Student: What is the starting design, and how does it sit on its target?

The target, a bacterial methyltransferase type 11 domain-containing protein: MSKKSKNELPLLLDLGCGNNKYKTNDYKVIGVDLSKKSDADLFISAFDLPLEDESVDYVYSRHFIEHFDIKNIEKLFSEIFRLLKTGATFEVIVPHVTCISAFQDPTHQSFFTRNSFFKLQYLGFKVIETKFHWFKKPYNGRFSFLVKSIDYFLNRYIFLERFSTLFGGIYEIRCLMKKNLSMLDSSFTPGKNLNN

The starting design, an 85-residue minibinder: SESLAEQFADLVENSDDPEDLMEFFRENRDEDNLYNVFKEFFNKSGLSDLLRDLFGGDDDDDLEFIKRKLIILFFFMFFAAKAEQ

Modelled complex:
């Protein structure tokens, strides 16, 4: 057995990657997007991917799931659950409901607070971490400490989420979840309707 | 010698720990004119260029609204720090 044939990077799947496919040296990245004008590697629906069960080490999705209603989010999360190795990470970044930008795109169908991700845990995922980002753009200039401190502050005092419209709203929320079979609600399983 | 606004500006430019900012607010918890401190900080710091860089490219050129949002956020930081003692 050749050592060269066994030295593979872990697999990251970037769902709805658009023209900002995830960049890293730590993973083999497969971008998925329907648009043939995107940076995707697969121009196919994220709802039925040609990948084996439990073959994916990391799923990343930025500004993608908010385009679907709850029924399609359930279908999407079910496909992600199938693809992910047990205990592997699903990272989701969506617009936060307190910022006007969440409403400016008329194709958005779902709107998120921090608690929204805890409400989605029945789909087989445990929330490990959430992070608010107040700023729309990254900043590395003279005031980088101030920019970092604002995000640090908001994430230290999470109760301020509901008041954030007073200071312009939170731009986006990042959630890290892990595939966790014990979180999966048996009532979600198709065809199981014996105890109504 | 240095005004509170100048002390705040020096902290913002020279610190690498967000908790130093919270301690500054705790040490000055009895200050009753913080609005003017923050407003003076904005006027002296050149922060307008940062706000244009972070929020530019949209049709919102009103820096006064952006300043107000940030001042309100500073007040929330101050009150949270004051409550923790």
């Amino acid at each position: 057995m050749s050592k060269k044939s066994k030295n593979e990077l872990p697999l990251l799947l970037d769902l709805g990657c658009g023209n900002n496919k995830y960049k890293t040296n730590d993973y083999k990245v497969i971008g998925v997007d329907l648009s043939k004008k995107s940076d995707a590697d697969l121009f196919i629906s994220a709802f039925d991917l040609p990948l084996e069960d439990e073959s994916v080490d990391y799923v990343y999705s930025r500004h993608f799931i908010e385009h679907f209603d709850i029924k399609n989010i359930e279908k999407l999360f079910s496909e992600i659950f199938r693809l992910l190795k047990t205990g592997a990470t699903f990272e989701v970044i969506v617009p936060h409901v307190t910022c006007i930008s969440a409403f400016q795109d008329p194709t958005h169908q779902s709107f998120f607070t921090r608690n929204s991700f805890f409400k989605l845990q029945y789909l087989g995922f445990k929330v490990i971490e959430t992070k608010f980002h107040w700023f729309k753009k990254p900043y590395n200039g003279r005031f980088s400490f101030l920019v970092k401190s604002i995000d640090y502050f908001l994430n230290r005092y999470i109760f301020l989420e509901r008041f954030s419209t007073l200071f312009g709203g939170i731009y986006e929320i990042r959630c890290l979840m892990k595939k966790n079979l014990s979180m999966l609600d048996s009532s979600f399983t198709p065809g199981k309707n014996l105890n109504n | 010698s240095e005004s509170l606004a100048e002390q705040f500006a020096d902290l913002v430019e020279n610190s690498d720990d967000p908790e130093d900012l919270m301690e500054f607010f705790r040490e000055n918890r009895d200050e009753d004119n913080l609005y003017n401190v923050f407003k003076e900080f904005f006027n002296k710091s050149g922060l307008s260029d940062l706000l244009r860089d972070l929020f530019g490219g949209d049709d919102d050129d009103d820096l006064e609204f952006i300043k107000r949002k940030l001042i309100i956020l500073f007040f929330f930081m101050f009150f949270a720090a004051k409550a923790e003692q």

Tutor: Its helices cover a largely hydrophobic stretch of the target, from W134 to G168, with salt bridges at the edges. Residues numbered 85 or below here are the binder's, and higher ones the target's. All structures and binding outcomes are computational estimates, and none has been measured.

Student: Take S to G at position 15 with L to F at position 50. Loop residue S15 touches F145, while L50, in helix 4, meets Y139, F143 and V147.

Tutor: The pair is predicted to be advantageous, and this mutant becomes the parent sequence. G15 only grazes F145, but F50 adds L146 to the old contacts, and F41 now packs against F143 and L146. The ring may fill this aromatic patch better, though neither substitution is isolated.

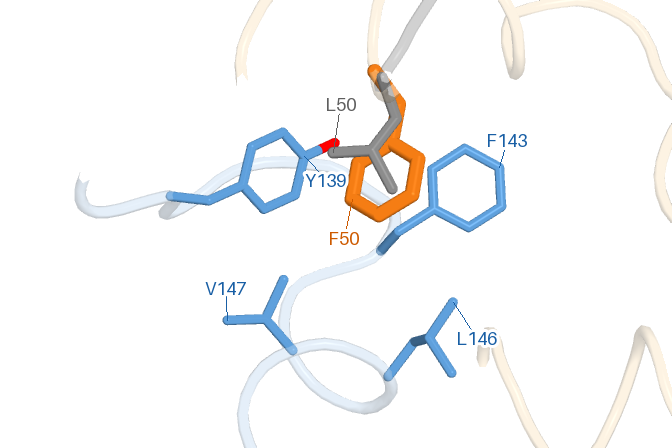
L to F at position 50 beside Y139, F143, L146 and V147, with the old side chain gray, the new one orange and target residues blue. Throughout, dashed lines are the polar contacts of just the one model drawn; only those that persist from model to model count as bonds in the text.

Student: What about K to P at position 44 with F to L at position 76? K44 lies near the like-charged R142, and F76, in helix 5, contacts F153, L160, F163, L166 and F167.

Tutor: This is predicted to destabilize the complex greatly. L76 retains only L160 and F167, P44 makes no lasting contact, and S45 loses its backbone hydrogen bond to R142. Leucine probably underfills the hydrophobic patch, and proline may distort the loop.

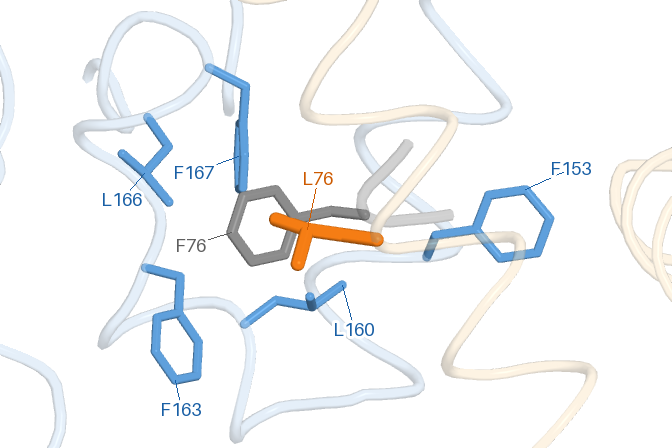
F to L at position 76, with F153, L160, F163, L166 and F167.

Student: And F to L at both positions 41 and 55? F41, in helix 3, rests on F143 and L146, and F55 on W134 and F135.

Tutor: The mutant is predicted to be severely damaging, with no reliable binding pose. Both sites may need a broad ring against the target's aromatics, but either substitution could be responsible.

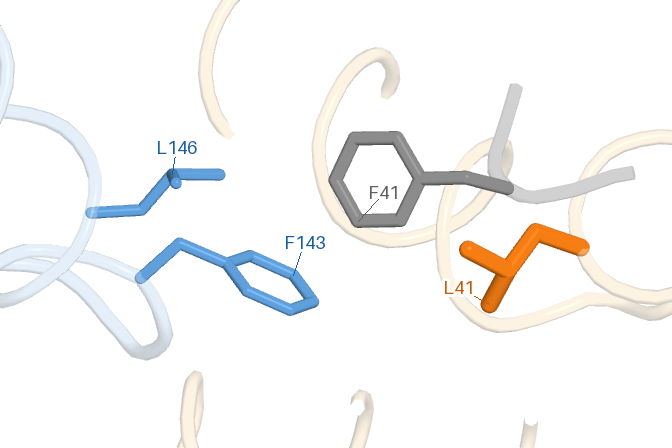
F to L at position 41, with F143 and L146.

Student: How does K to M at position 69 fare? K69 lies against F167 and G168.

Tutor: That alone is predicted to be highly damaging, and no trustworthy pose emerges. Methionine could offer similar packing, so the old contacts don't explain it. Perhaps the site needs a polar tip.

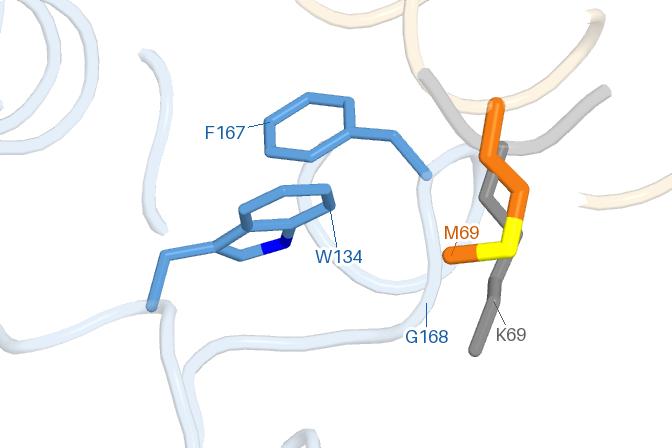
K to M at position 69, overlaid on the parent's pose, with W134, F167 and G168.

Student: What of D to E at position 53? D53, in helix 4, just brushes K137 and Y139.

Tutor: It is predicted to be tolerated, and the parent sequence stays. The longer E53 packs against Y139, while D59 loses a salt bridge to K136, so the changes may offset each other.

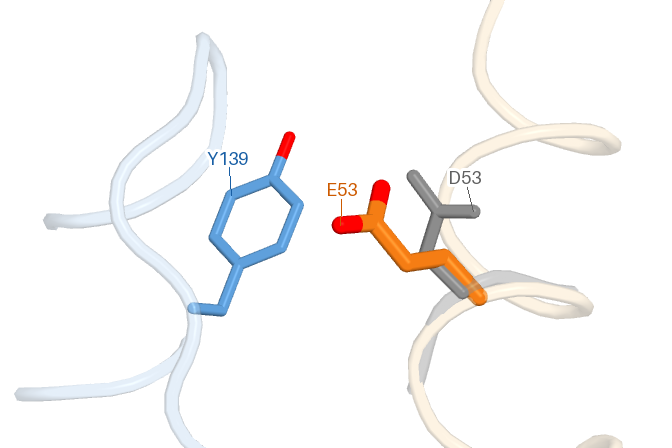
D to E at position 53, with Y139.

Student: Consider P to L at position 18. P18, in helix 2, nestles against F145, K148, S149 and Y152.

Tutor: The substitution is predicted to destabilize the complex. L18 keeps only S149 and Y152, and hydrogen bonds from the D16 backbone to K148 and from E19 to Y152 disappear. Compact, rigid proline probably holds its neighbors in place.

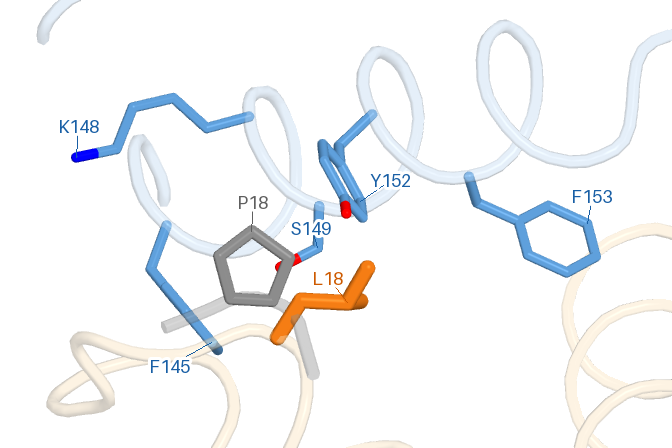
P to L at position 18, with F145, K148, S149, Y152 and F153.

Student: Suppose we combine E to P at position 13, E to K at position 19 and F to Y at position 55. E13 forms a salt bridge with R142 and touches F143, E19 bonds with Y152 and R156, and F55 meets W134 and F135.

Tutor: Together they are predicted to be very damaging, leaving no dependable pose. Proline could disrupt helix 1, lysine could repel R156, and tyrosine could bury a hydroxyl. Their shares cannot be separated.

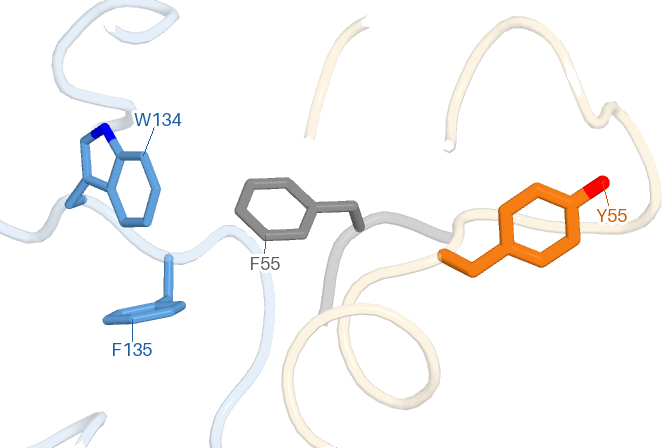
F to Y at position 55, overlaid on the parent's pose, with W134 and F135.

Student: What happens with L to M at position 54? L54, in helix 4, touches F135 and Y139.

Tutor: This is predicted to stabilize the complex substantially, giving a new parent sequence. M54 keeps both contacts, adds K137 and makes a backbone-to-backbone hydrogen bond with K136. D53 gains a salt bridge to K137, and F50 trades L146 for F135. Flexible, unbranched methionine may let the helix settle closer to this target loop.

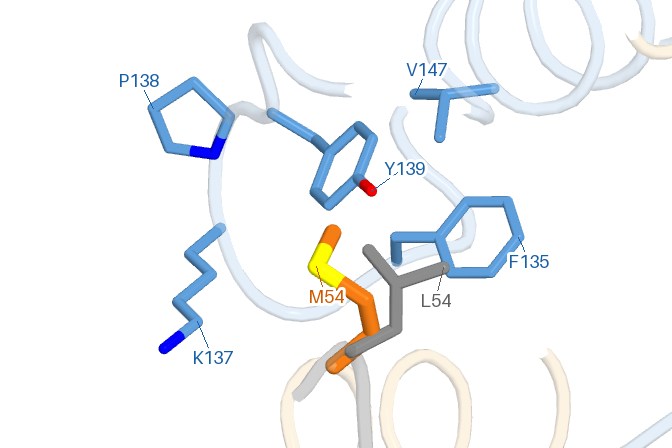
L to M at position 54, with F135, K137, P138, Y139 and V147.

Student: And K to Q at position 69 with E to D at position 84? K69 contacts F167 and G168, while E84 has a salt bridge to R156 and both packs against and hydrogen-bonds to Y157.

Tutor: The pair is predicted to be tolerated, leaving the parent sequence unchanged. Both new residues preserve those contacts. Given the methionine result, position 69 seems to need polarity more than positive charge.

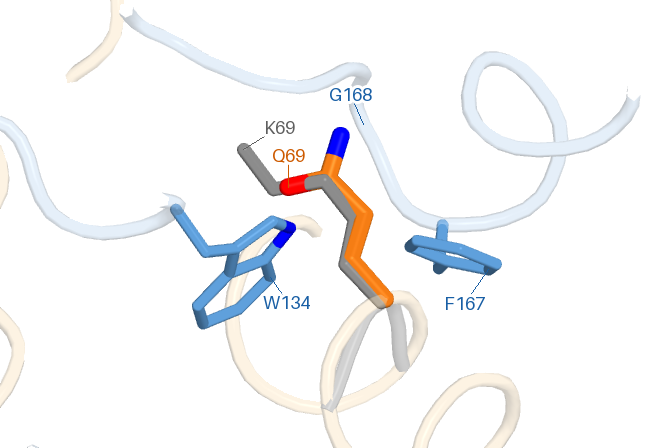
K to Q at position 69, with W134, F167 and G168.

Student: Take F to I at position 55, K to M at position 69 and L to D at position 73. F55 meets W134 and F135, K69 meets F167 and G168, and L73 sits among W134, I150, F153 and F167.

Tutor: Heavy destabilization of the complex is predicted, without a credible pose. M69 was already predicted to be damaging alone. Burying a charge at 73 and removing the ring at 55 plausibly add to the cost.

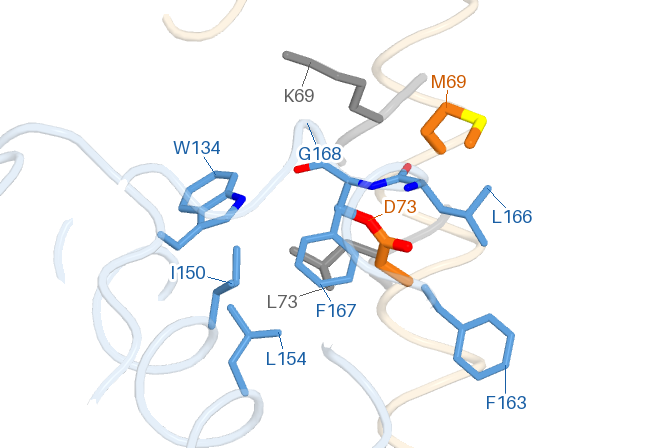
L to D at position 73 and K to M at position 69, with W134, I150, F167 and G168 among the surrounding residues.

Student: How about L to Y at position 21, L to F at position 70 and F to L at position 76? L21 skims S149, L70 touches W134, and F76 spans the patch from F153 to F167.

Tutor: This mutant is predicted to be strongly damaging. Y21 reaches F145, S149 and F153, and F70 adds F135 and I150, but L76 again holds only L160 and F167. That recurring loss casts suspicion on L76, although the new rings could also crowd the interface.

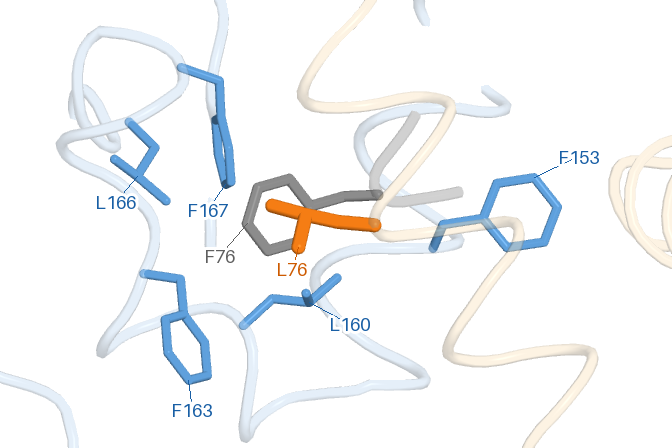
F to L at position 76, with F153, L160, F163, L166 and F167.

Student: What about F to W at position 50? F50 now contacts F135, Y139, F143 and V147.

Tutor: It is predicted to destabilize the complex sharply. W50 keeps those partners and even hydrogen-bonds to Y139, so its own contacts don't explain the drop. D53 loses its bridge to K137 and L11 leaves F145, suggesting that the larger ring shifts the binder.

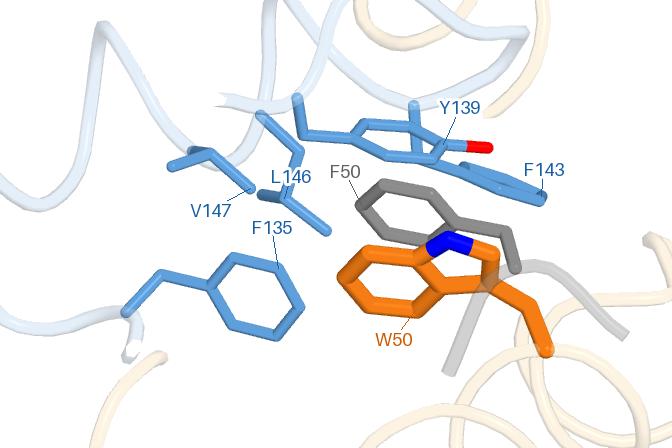
F to W at position 50, with F135, Y139, F143, L146 and V147.

Student: And F to A at position 50 with L to F at position 73? F50 has those same partners, and L73 has W134, I150, F153 and F167.

Tutor: The combination is predicted to be damaging. A50 reaches only F143, while F73 gains L154 but loses W134. Alanine likely leaves a gap, though F73 may contribute too.

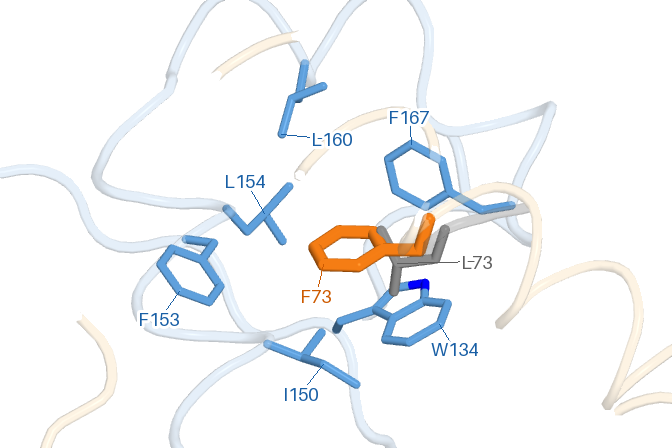
L to F at position 73, with W134, I150, F153, L154, L160 and F167.

Student: Consider M to E at position 22, D to E at position 53 and G to D at position 56. M22, in helix 2, touches F153 and Y157, D53 pairs with K137, and the G56 backbone hydrogen-bonds to K136.

Tutor: These are predicted to be advantageous, and all enter the parent sequence. E22 keeps the packing, hydrogen-bonds to Y152 and Y157, and takes over the R156 salt bridge from E19. L21 and F25 now meet F153. E53 swaps the salt bridge for a backbone hydrogen bond to K137, and D56 hardly reaches K136. Glutamate seems suited to the polar rim at 22, but the credit belongs to the set.

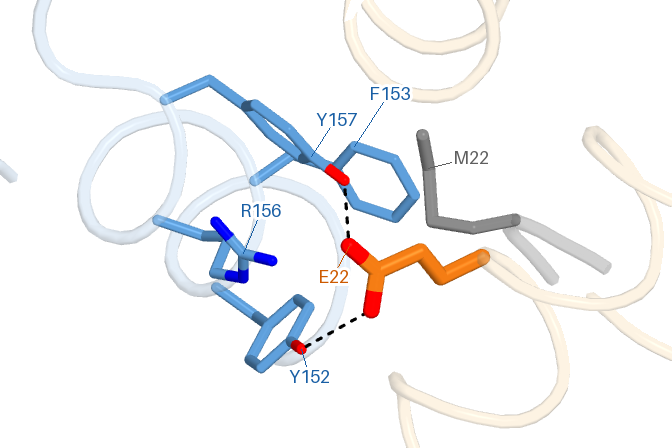
M to E at position 22, with Y152, F153, R156 and Y157.

Student: What of D to L at position 59, L to G at position 73 and E to D at position 84? D59 has no persistent partner, L73 contacts W134, I150 and F167, and E84 engages R156 and Y157.

Tutor: A large destabilization of the complex is predicted. L59 stays unengaged, G73 only brushes L166 and F167, and D84 keeps the salt bridge but loses the hydrogen bond to Y157. Since D84 appeared in a tolerated mutant, glycine is the likelier cause, emptying a hydrophobic site and loosening the helix.

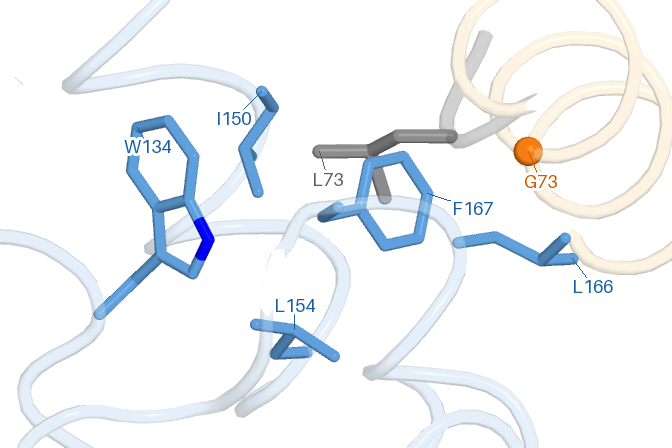
L to G at position 73, with W134, I150, L154, L166 and F167.

Student: Which design is best overall?

Tutor: The parent sequence carrying G15, E22, F50, E53, M54 and D56. It is predicted to be highly advantageous relative to the start, with a confidently modelled interface.

Its sequence: SESLAEQFADLVENGDDPEDLEEFFRENRDEDNLYNVFKEFFNKSGLSDFLREMFDGDDDDDLEFIKRKLIILFFFMFFAAKAEQ

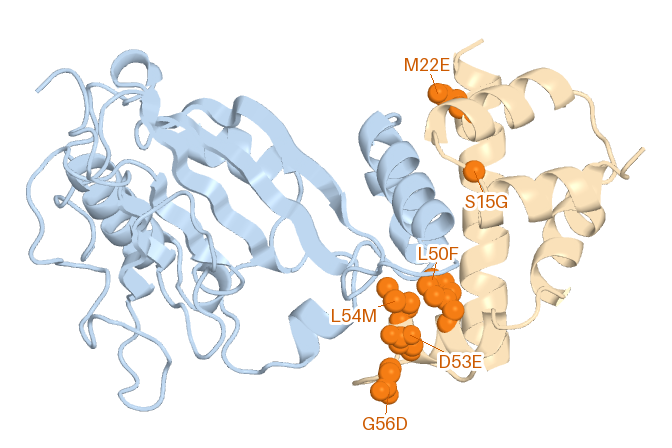
The final complex, with the target pale blue, the binder pale orange and side chains that differ from the start as orange spheres.

Student: So what does this target want from a binder?

Tutor: The predictions favor a closely fitted hydrophobic center with a polar rim. Single substitutions support flexible methionine at 54, compact proline at 18, phenylalanine over tryptophan at 50, and a polar side chain at 69. Combined substitutions suggest, less firmly, keeping phenylalanine at 41, 55 and 76 and leucine at 73. At the rim, the favored design places acids at 13, 22 and 84, facing R142 and R156. The predictions argue against shrinking the central side chains, burying a charge among them, putting methionine at 69, or adding bulk merely to gain contacts.